# A nanobody against a charged helical surface

The site on cytochrome c oxidase assembly factor 6 from Trypanosomatidae posed a problem of mixed chemistry. One helix displayed a narrow strip of aliphatic side chains among charged and polar ones, and an acidic loop lay nearby. A binder had to cover nonpolar surface without leaving the neighboring charges stripped of water and short of partners.

Target sequence: MQNAKKREVCYETRDAFHKCLDTLPEDAEKECASQKRLFEQSCPKSWVAYFEKQREREVILQLQVEQYKGR

Starting nanobody: QVQLQESGGGLVAAGGSLRLSCAASGNISSLKFTGWYRQAPGKERELVASILSLGNTNYADSVKGRFTISRDNAKNTVYLAMASLKPEDTAVYYCAASRNLGAVRRGINDESLGYWGQGTQVTVSS

Here is the predicted structure of the unmutated complex.
Amino acid sequence: MQNAKKREVCYETRDAFHKCLDTLPEDAEKECASQKRLFEQSCPKSWVAYFEKQREREVILQLQVEQYKGR
Amino acid sequence: QVQLQESGGGLVAAGGSLRLSCAASGNISSLKFTGWYRQAPGKERELVASILSLGNTNYADSVKGRFTISRDNAKNTVYLAMASLKPEDTAVYYCAASRNLGAVRRGINDESLGYWGQGTQVTVSS
Repeated sequence: MQNAKKREVCYETRDAFHKCLDTLPEDAEKECASQKRLFEQSCPKSWVAYFEKQREREVILQLQVEQYKGR
Repeated sequence: QVQLQESGGGLVAAGGSLRLSCAASGNISSLKFTGWYRQAPGKERELVASILSLGNTNYADSVKGRFTISRDNAKNTVYLAMASLKPEDTAVYYCAASRNLGAVRRGINDESLGYWGQGTQVTVSS
């Protein structure tokens, strides 16, 4: 159960960090520094890298949908 | 805080190639999103190509297979390589960027991105 709890904390801190970033105005990224630190401390480094790459992929999919609808 | 300057536009015959450059005054590694937009006379500005900081790219359907966006961190520059150019590609091309994927996730509105270049004219003759 400790490994399942560690994964749960990793996912929760990831979601909190990404939600913080989603609400930022331009140039206010440092206001999410505590959430970023908790995420990076709670997840393996390889998972942090994977989740950040996945977040970029999600943005690409969003851009494709928005460009199509804007036609 | 970040300034963007496009270059490389000009007049080119249909079927030709151009490479646009977008030079940044700040460190481009801090830019989570960089995109090339274009605006033809009488039309709305449209996103043509984008590159995200970890390397993911996106292209408008009208330019897929013909345009390639790339990034050179050492030169602090983003490029748009344009091949097989058509008269329909005639437009002012703008470089735009954001430090924040959250801003992009809320919308791709041109003015909400935060940083824009002045534009470079590309004219493709038939």

Residues are numbered sequentially along each chain, without an antibody numbering scheme. All structures and outcomes came from computational prediction, and none was measured in an experiment.

In the starting model, the binder's second complementarity-determining region (CDR2) lay along the target helix from Glu52 to Gln67, which carried the aliphatic strip of Val59, Ile60 and Leu63. CDR3 reached from that strip to the target's acidic Asp22, Glu26 and Asp27. Each candidate was compared with the working design, the best found up to that point.

## The aliphatic strip and CDR2

The first candidate had tyrosine in place of Asn58 and leucine in place of Ile108, and predicted affinity rose. Asn58 had touched target Ile60 and hydrogen-bonded to Gln64 and Gln67. The tyrosine kept the Gln67 bond and lay across target Ile60, Leu63 and Gln64, while Leu108 met target Leu63 as isoleucine had. Wider coverage of the strip was a plausible cause, although neither swap was tested alone. Both entered the working design.

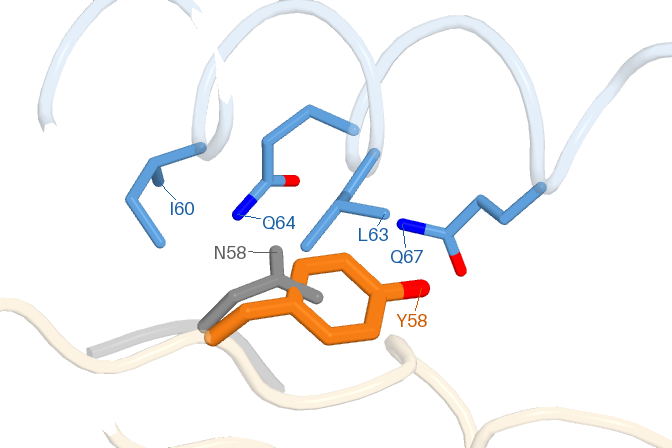
Tyrosine in place of binder Asn58, with the old side chain gray, the new one orange, and target Ile60, Leu63, Gln64 and Gln67 blue. Throughout, dashed lines are the polar contacts of just the one model drawn; the text counts only contacts that most of the models share.

Lysine in place of Leu52, with arginine in place of Leu54, brought a large predicted loss. Leu52 had rested on target Glu56, Val59 and Ile60, and Leu54 on target Glu52, Lys53 and Glu56. The calculation could not place the new binder reliably, so there were no new contacts to interpret. Nearby glutamates may have been poor compensation for putting charges where leucines had packed.

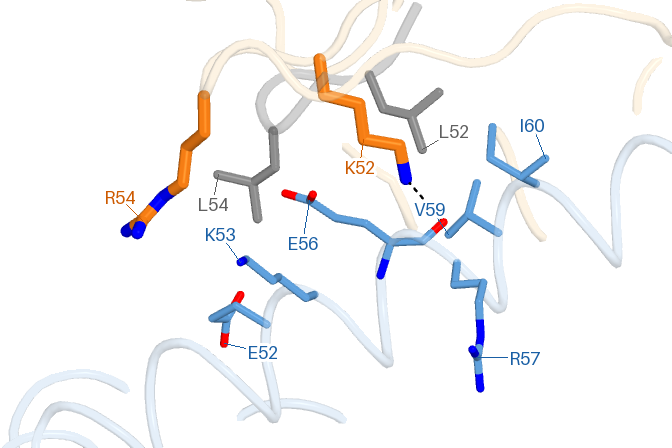
Lysine and arginine in place of binder Leu52 and Leu54, with target Glu52, Lys53, Glu56, Arg57, Val59 and Ile60.

A candidate with asparagine in place of Leu54 and tyrosine in place of Ser98 was strongly disfavored by the calculation. Asn54 hydrogen-bonded to target Glu56 but lacked the leucine's packing. Position 98 gave up its bond to target Glu26 and met Leu63 as the whole binder shifted. Binder Leu52 also came away from target Val59 and Ile60, suggesting that CDR2 had lost its seat on the helix.

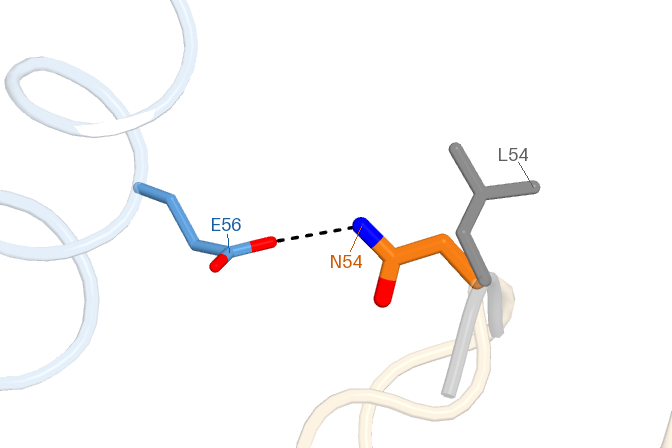
Asparagine in place of binder Leu54 beside target Glu56, with the old binder laid onto the new pose.

With tryptophan in place of both Phe33 and Asn56, predicted affinity fell. Position 33 only grazed target Leu63 with either ring. Trp56 lay against target Glu56, Arg57 and Ile60, but the asparagine's hydrogen bond to Glu56 disappeared, as did one from the backbone of binder Ser53. The larger surface may not have repaid the disturbance around that carboxylate.

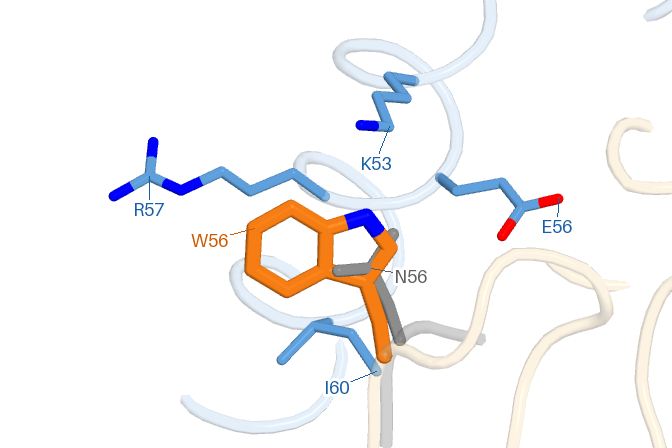
Tryptophan in place of binder Asn56, with target Lys53, Glu56, Arg57 and Ile60.

## The charged borders

Four swaps came together in the next candidate: aspartate in place of Asn56, phenylalanine in place of Tyr58, serine in place of Arg99 and proline in place of Arg105. Predicted affinity was essentially unchanged, and the working design was kept. Asp56 formed a salt bridge with target Lys53 but sat near the like charge of Glu56. Phe58 still covered target Leu63 and Gln64, without the hydrogen bond to Gln67. The arginines' salt bridges to target Asp22, Asp27 and Glu58 vanished, while binder Lys32 gained one to target Glu29. Either the lost pairs were worth little or the new contacts offset them.

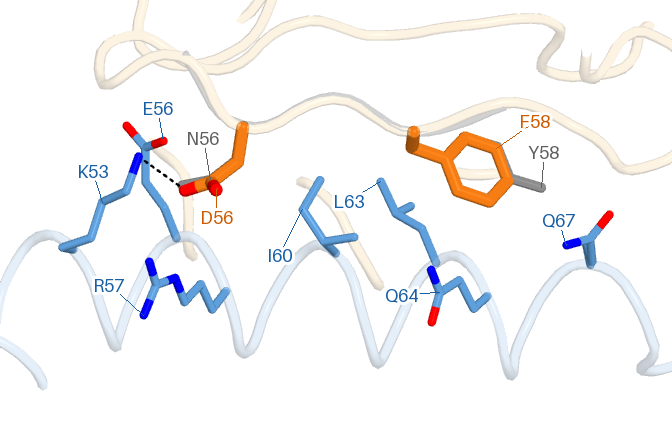
Aspartate and phenylalanine in place of binder Asn56 and Tyr58, with target residues including Lys53, Glu56, Leu63 and Gln67.

Phenylalanine in place of Leu54, threonine in place of Gly102, aspartate in place of Arg105 and leucine in place of Tyr115 were together expected to give a weaker binder. Phe54 kept the leucine's contacts and added target Ala49, and Thr102 made hydrogen bonds to target Asp22 and Arg55. However, the salt bridges of Arg105 were gone, and binder positions 98, 99 and 115 lost their bonds to target Glu26 and Asp27. These losses may have outweighed the additions, but no single swap could be blamed.

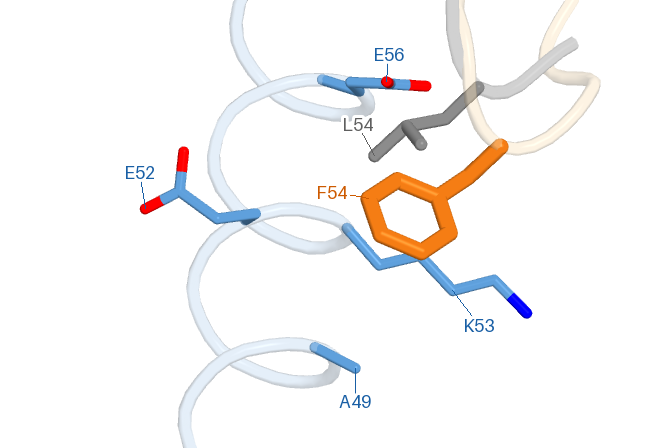
Phenylalanine in place of binder Leu54, with target Ala49, Glu52, Lys53 and Glu56.

## Around target Glu56 and Val59

Glutamine in place of Leu52 and tyrosine in place of Asn56 left the prediction about level. Gln52 preserved the packing on target Val59 and Ile60 and added hydrogen bonds to Glu56, while Tyr56 spread over target Lys53, Glu56, Arg57 and Ile60. The backbones of binder Ser53 and Leu54 lost their bonds to target Glu56. Gains and losses apparently balanced, and neither swap was retained.

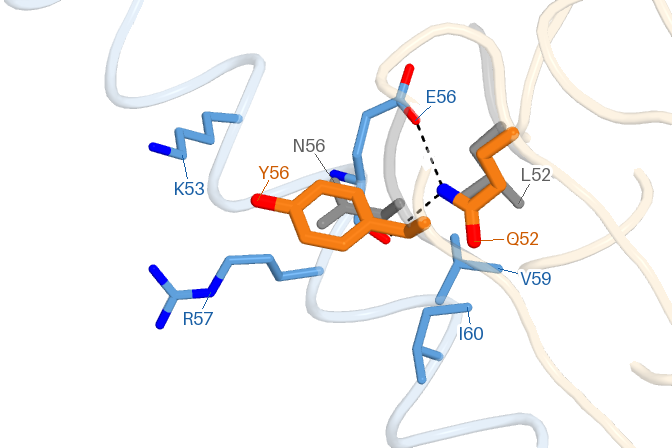
Tyrosine and glutamine in place of binder Asn56 and Leu52, with target Lys53, Glu56, Arg57, Val59 and Ile60.

Leucine in place of Asn56, paired with isoleucine in place of Thr57, was favored by the calculation. Leu56 gave up the hydrogen bond to target Glu56 but extended its packing to Lys53 and Arg57. Position 57 remained at the very edge of target Ile60. Long charged side chains have nonpolar stems, and covering these may have helped, though an indirect effect of Ile57 was also possible. Both swaps were carried forward.

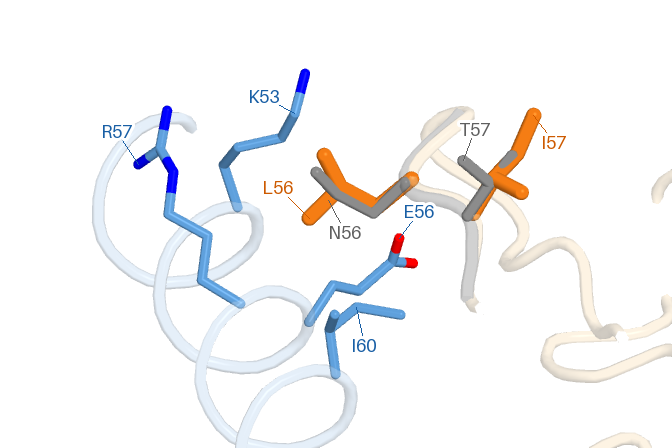
Leucine and isoleucine in place of binder Asn56 and Thr57, with target Lys53, Glu56, Arg57 and Ile60.

With glutamate in place of Leu54 and glutamine in place of Leu101, predicted affinity fell sharply. Glu54 no longer touched target Glu52 and brought its charge close to Glu56. Gln101 stayed on target Val59 and bonded to Glu56, but binder Val104 lost its contacts with target Val59, Gln62 and Leu63. Charge repulsion and a loosened CDR3 were both likely contributors.

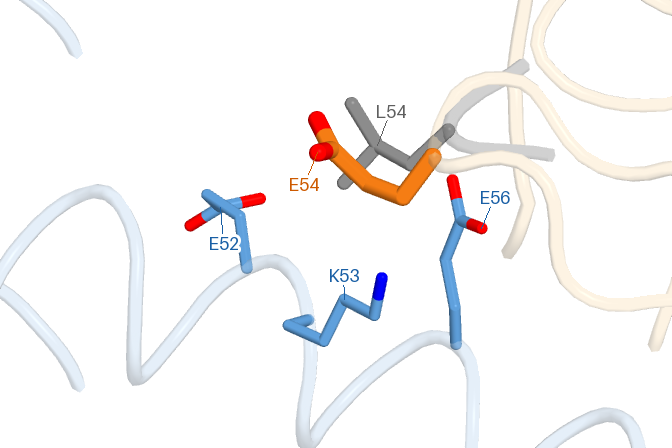
Glutamate in place of binder Leu54, with target Glu52, Lys53 and Glu56.

Tryptophan in place of Leu101 and serine in place of Gly107 produced a predicted loss. The indole reached beyond target Val59 to Arg55 and Glu56, whereas Ser107 found no lasting partner. Binder Val104 again lost its hold on target Gln62 and Leu63, so the added contact may have come at the expense of the surrounding loop.

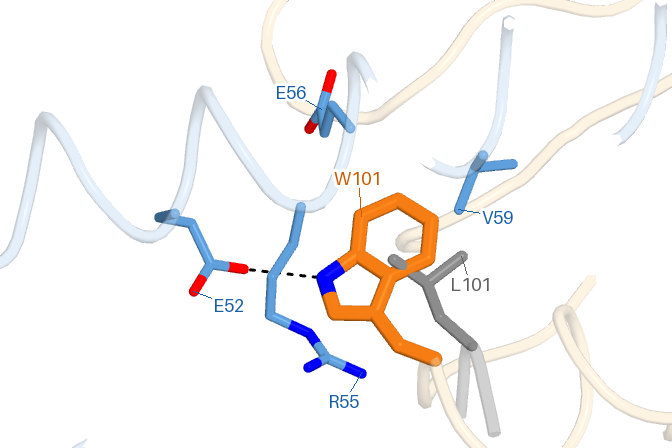
Tryptophan in place of binder Leu101, with target Glu52, Arg55, Glu56 and Val59.

The candidate carrying isoleucine in place of Leu52 and asparagine in place of Arg99 was expected to be a much weaker binder. Leu52 had covered target Val59 and Ile60, and Arg99 had paired with target Asp27. No dependable model of the new complex emerged, leaving the cause open. Since an earlier candidate had lost Arg99 without net harm, a poor fit of the β-branched isoleucine was one reasonable guess.

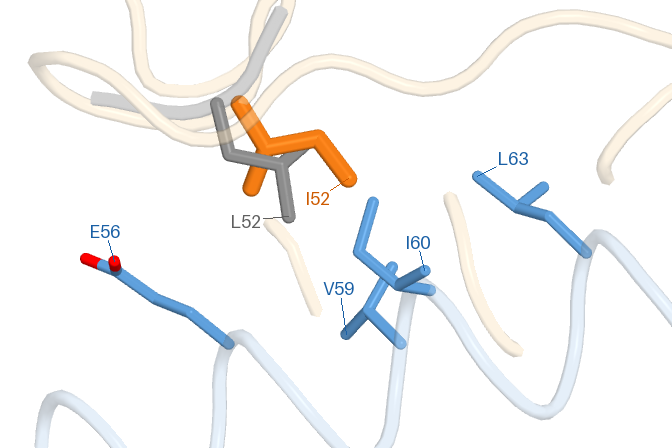
Isoleucine in place of binder Leu52, with target Glu56, Val59, Ile60 and Leu63.

Histidine in place of Leu54, together with isoleucine in place of Tyr58, led to a steep fall in predicted affinity. The local contacts did not explain it: His54 kept the leucine's partners and added a hydrogen bond to target Glu56, and Ile58 covered target Ile60, Leu63 and Gln64. Elsewhere, binder Ser53 and Asp61 lost backbone bonds to target Glu56 and Gln67, respectively, hinting at a poorer fit along the helix.

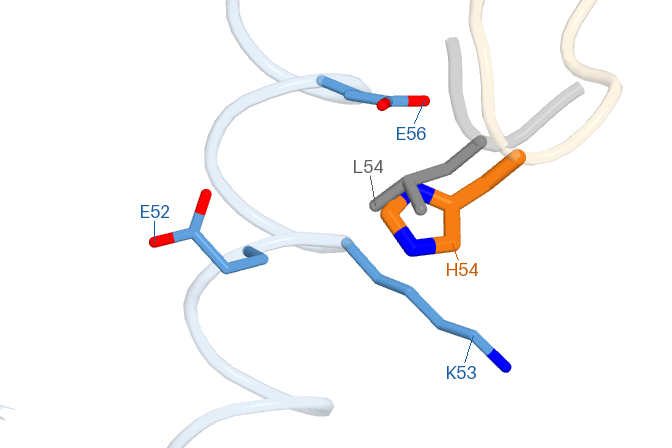
Histidine in place of binder Leu54, with target Glu52, Lys53 and Glu56.

## The helix flank and the acidic loop

Tryptophan in place of Leu56 and threonine in place of Asn100 were heavily disfavored by the calculation. Trp56 kept contact with target Glu56, Arg57 and Ile60 and traded packing on Lys53 for a bond to its backbone. Position 100 moved from target Leu24 to Glu29. These modest changes did not account for so large a loss, though both candidates containing Trp56 had now fared poorly.

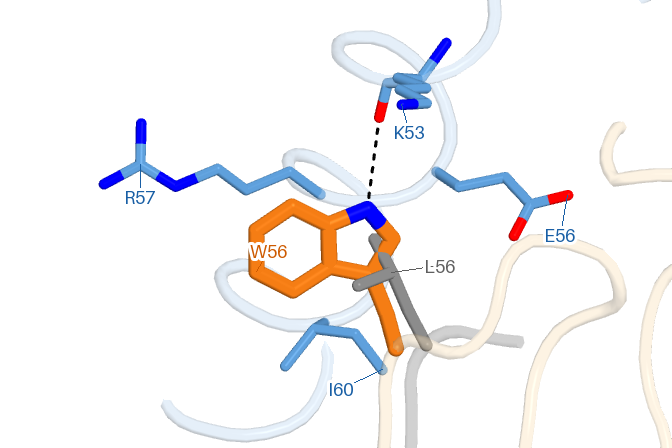
Tryptophan in place of binder Leu56, with target Lys53, Glu56, Arg57 and Ile60.

Serine in place of Leu52, with phenylalanine in place of Leu56, lowered predicted affinity. Phe56 touched the same target residues as the leucine had. Ser52 hydrogen-bonded to target Glu56 and still met Ile60, but no longer reached Val59. The glutamine tolerated earlier had kept that contact, which suggested that reach across the strip mattered here.

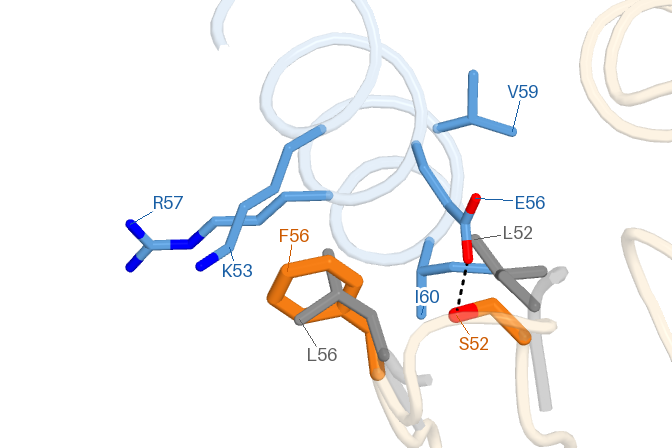
Phenylalanine and serine in place of binder Leu56 and Leu52, with target Lys53, Glu56, Arg57, Val59 and Ile60.

Another candidate combined phenylalanine in place of Ser50, methionine in place of Leu52, and tyrosine in place of both Arg106 and Gly107. The predicted loss was large. Phe50 settled on target Leu63, Met52 kept the leucine's partners, and Tyr107 bonded to target Glu26. Tyr106 lay on target Pro25, replacing the arginine's hydrogen bonds to the backbone of Asp22 and Leu24. Those missing bonds, or the strain of fitting three new rings, may have been responsible.

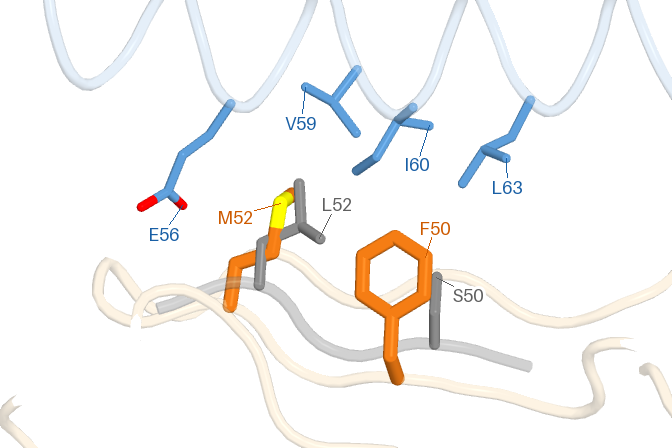
Methionine and phenylalanine in place of binder Leu52 and Ser50, with target Glu56, Val59, Ile60 and Leu63.

Serine in place of Leu56, alanine in place of Val104, and leucine in place of both Ser98 and Gly107 yielded a predicted gain. Ser56 gave up packing on target Lys53 and Arg57 but kept Ile60, and it bonded to target Glu56 through both backbone and side chain. Leu98 and Leu107 had no stable target contact, and Ala104 only brushed the strip that valine had covered. Binder positions 98 and 99 lost their bonds to target Glu26 and Asp27, while binder Asn100 gained one to the backbone of target Leu21. Better pairing of target Glu56 or a resettled CDR3 could have explained the gain. All four swaps were kept.

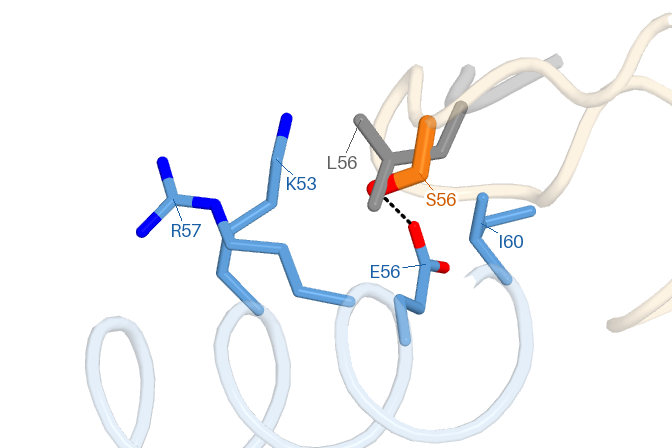
Serine in place of binder Leu56, with target Lys53, Glu56, Arg57 and Ile60.

## The interface as a whole

That candidate was the best overall and was expected to be a far stronger binder than the starting nanobody. It differed from the start by Ser56, Ile57, Tyr58, Leu98, Ala104, Leu107 and Leu108.

Final design: QVQLQESGGGLVAAGGSLRLSCAASGNISSLKFTGWYRQAPGKERELVASILSLGSIYYADSVKGRFTISRDNAKNTVYLAMASLKPEDTAVYYCAALRNLGAARRLLNDESLGYWGQGTQVTVSS

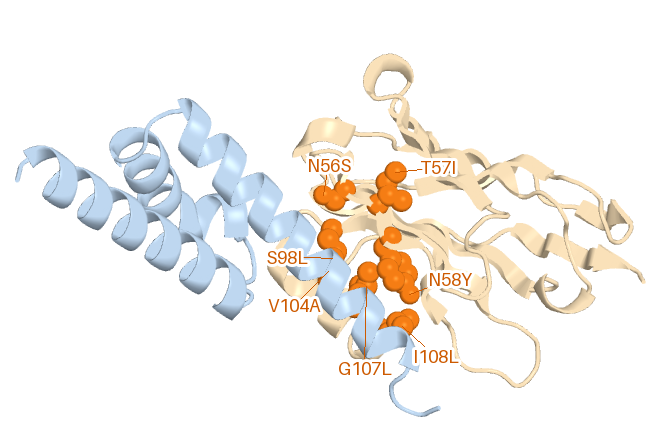
The whole final complex, with the target pale blue, the binder pale orange and the side chains that differ from the start as orange spheres.

Because swaps always came in groups, the preferences of single positions remained inferences. The predictions favored a binder whose CDR2 carried the interface, with Leu52 across target Val59 and Ile60, Leu54 against target Glu52, Lys53 and Glu56, and an aromatic ring at position 58 over target Leu63 and Gln64. Neutral hydrogen-bond donors from binder Ser53, Ser56 and the CDR2 backbone satisfied target Glu56, although position 56 also accepted leucine. In CDR3, the favored design kept Leu101 on target Val59, with Asn100 and Arg106 against target Leu21 and Leu24, and it did without the original salt bridges.

The calculation disfavored every candidate that replaced binder Leu54 or Leu101, most strongly when the replacement was polar or charged. It also argued against lysine, isoleucine or a very short side chain at binder position 52, and against tryptophan at 56. Overall, the predictions favored leucines and one well-placed ring along the helix, with small polar groups beside its central glutamate, over added bulk or charge.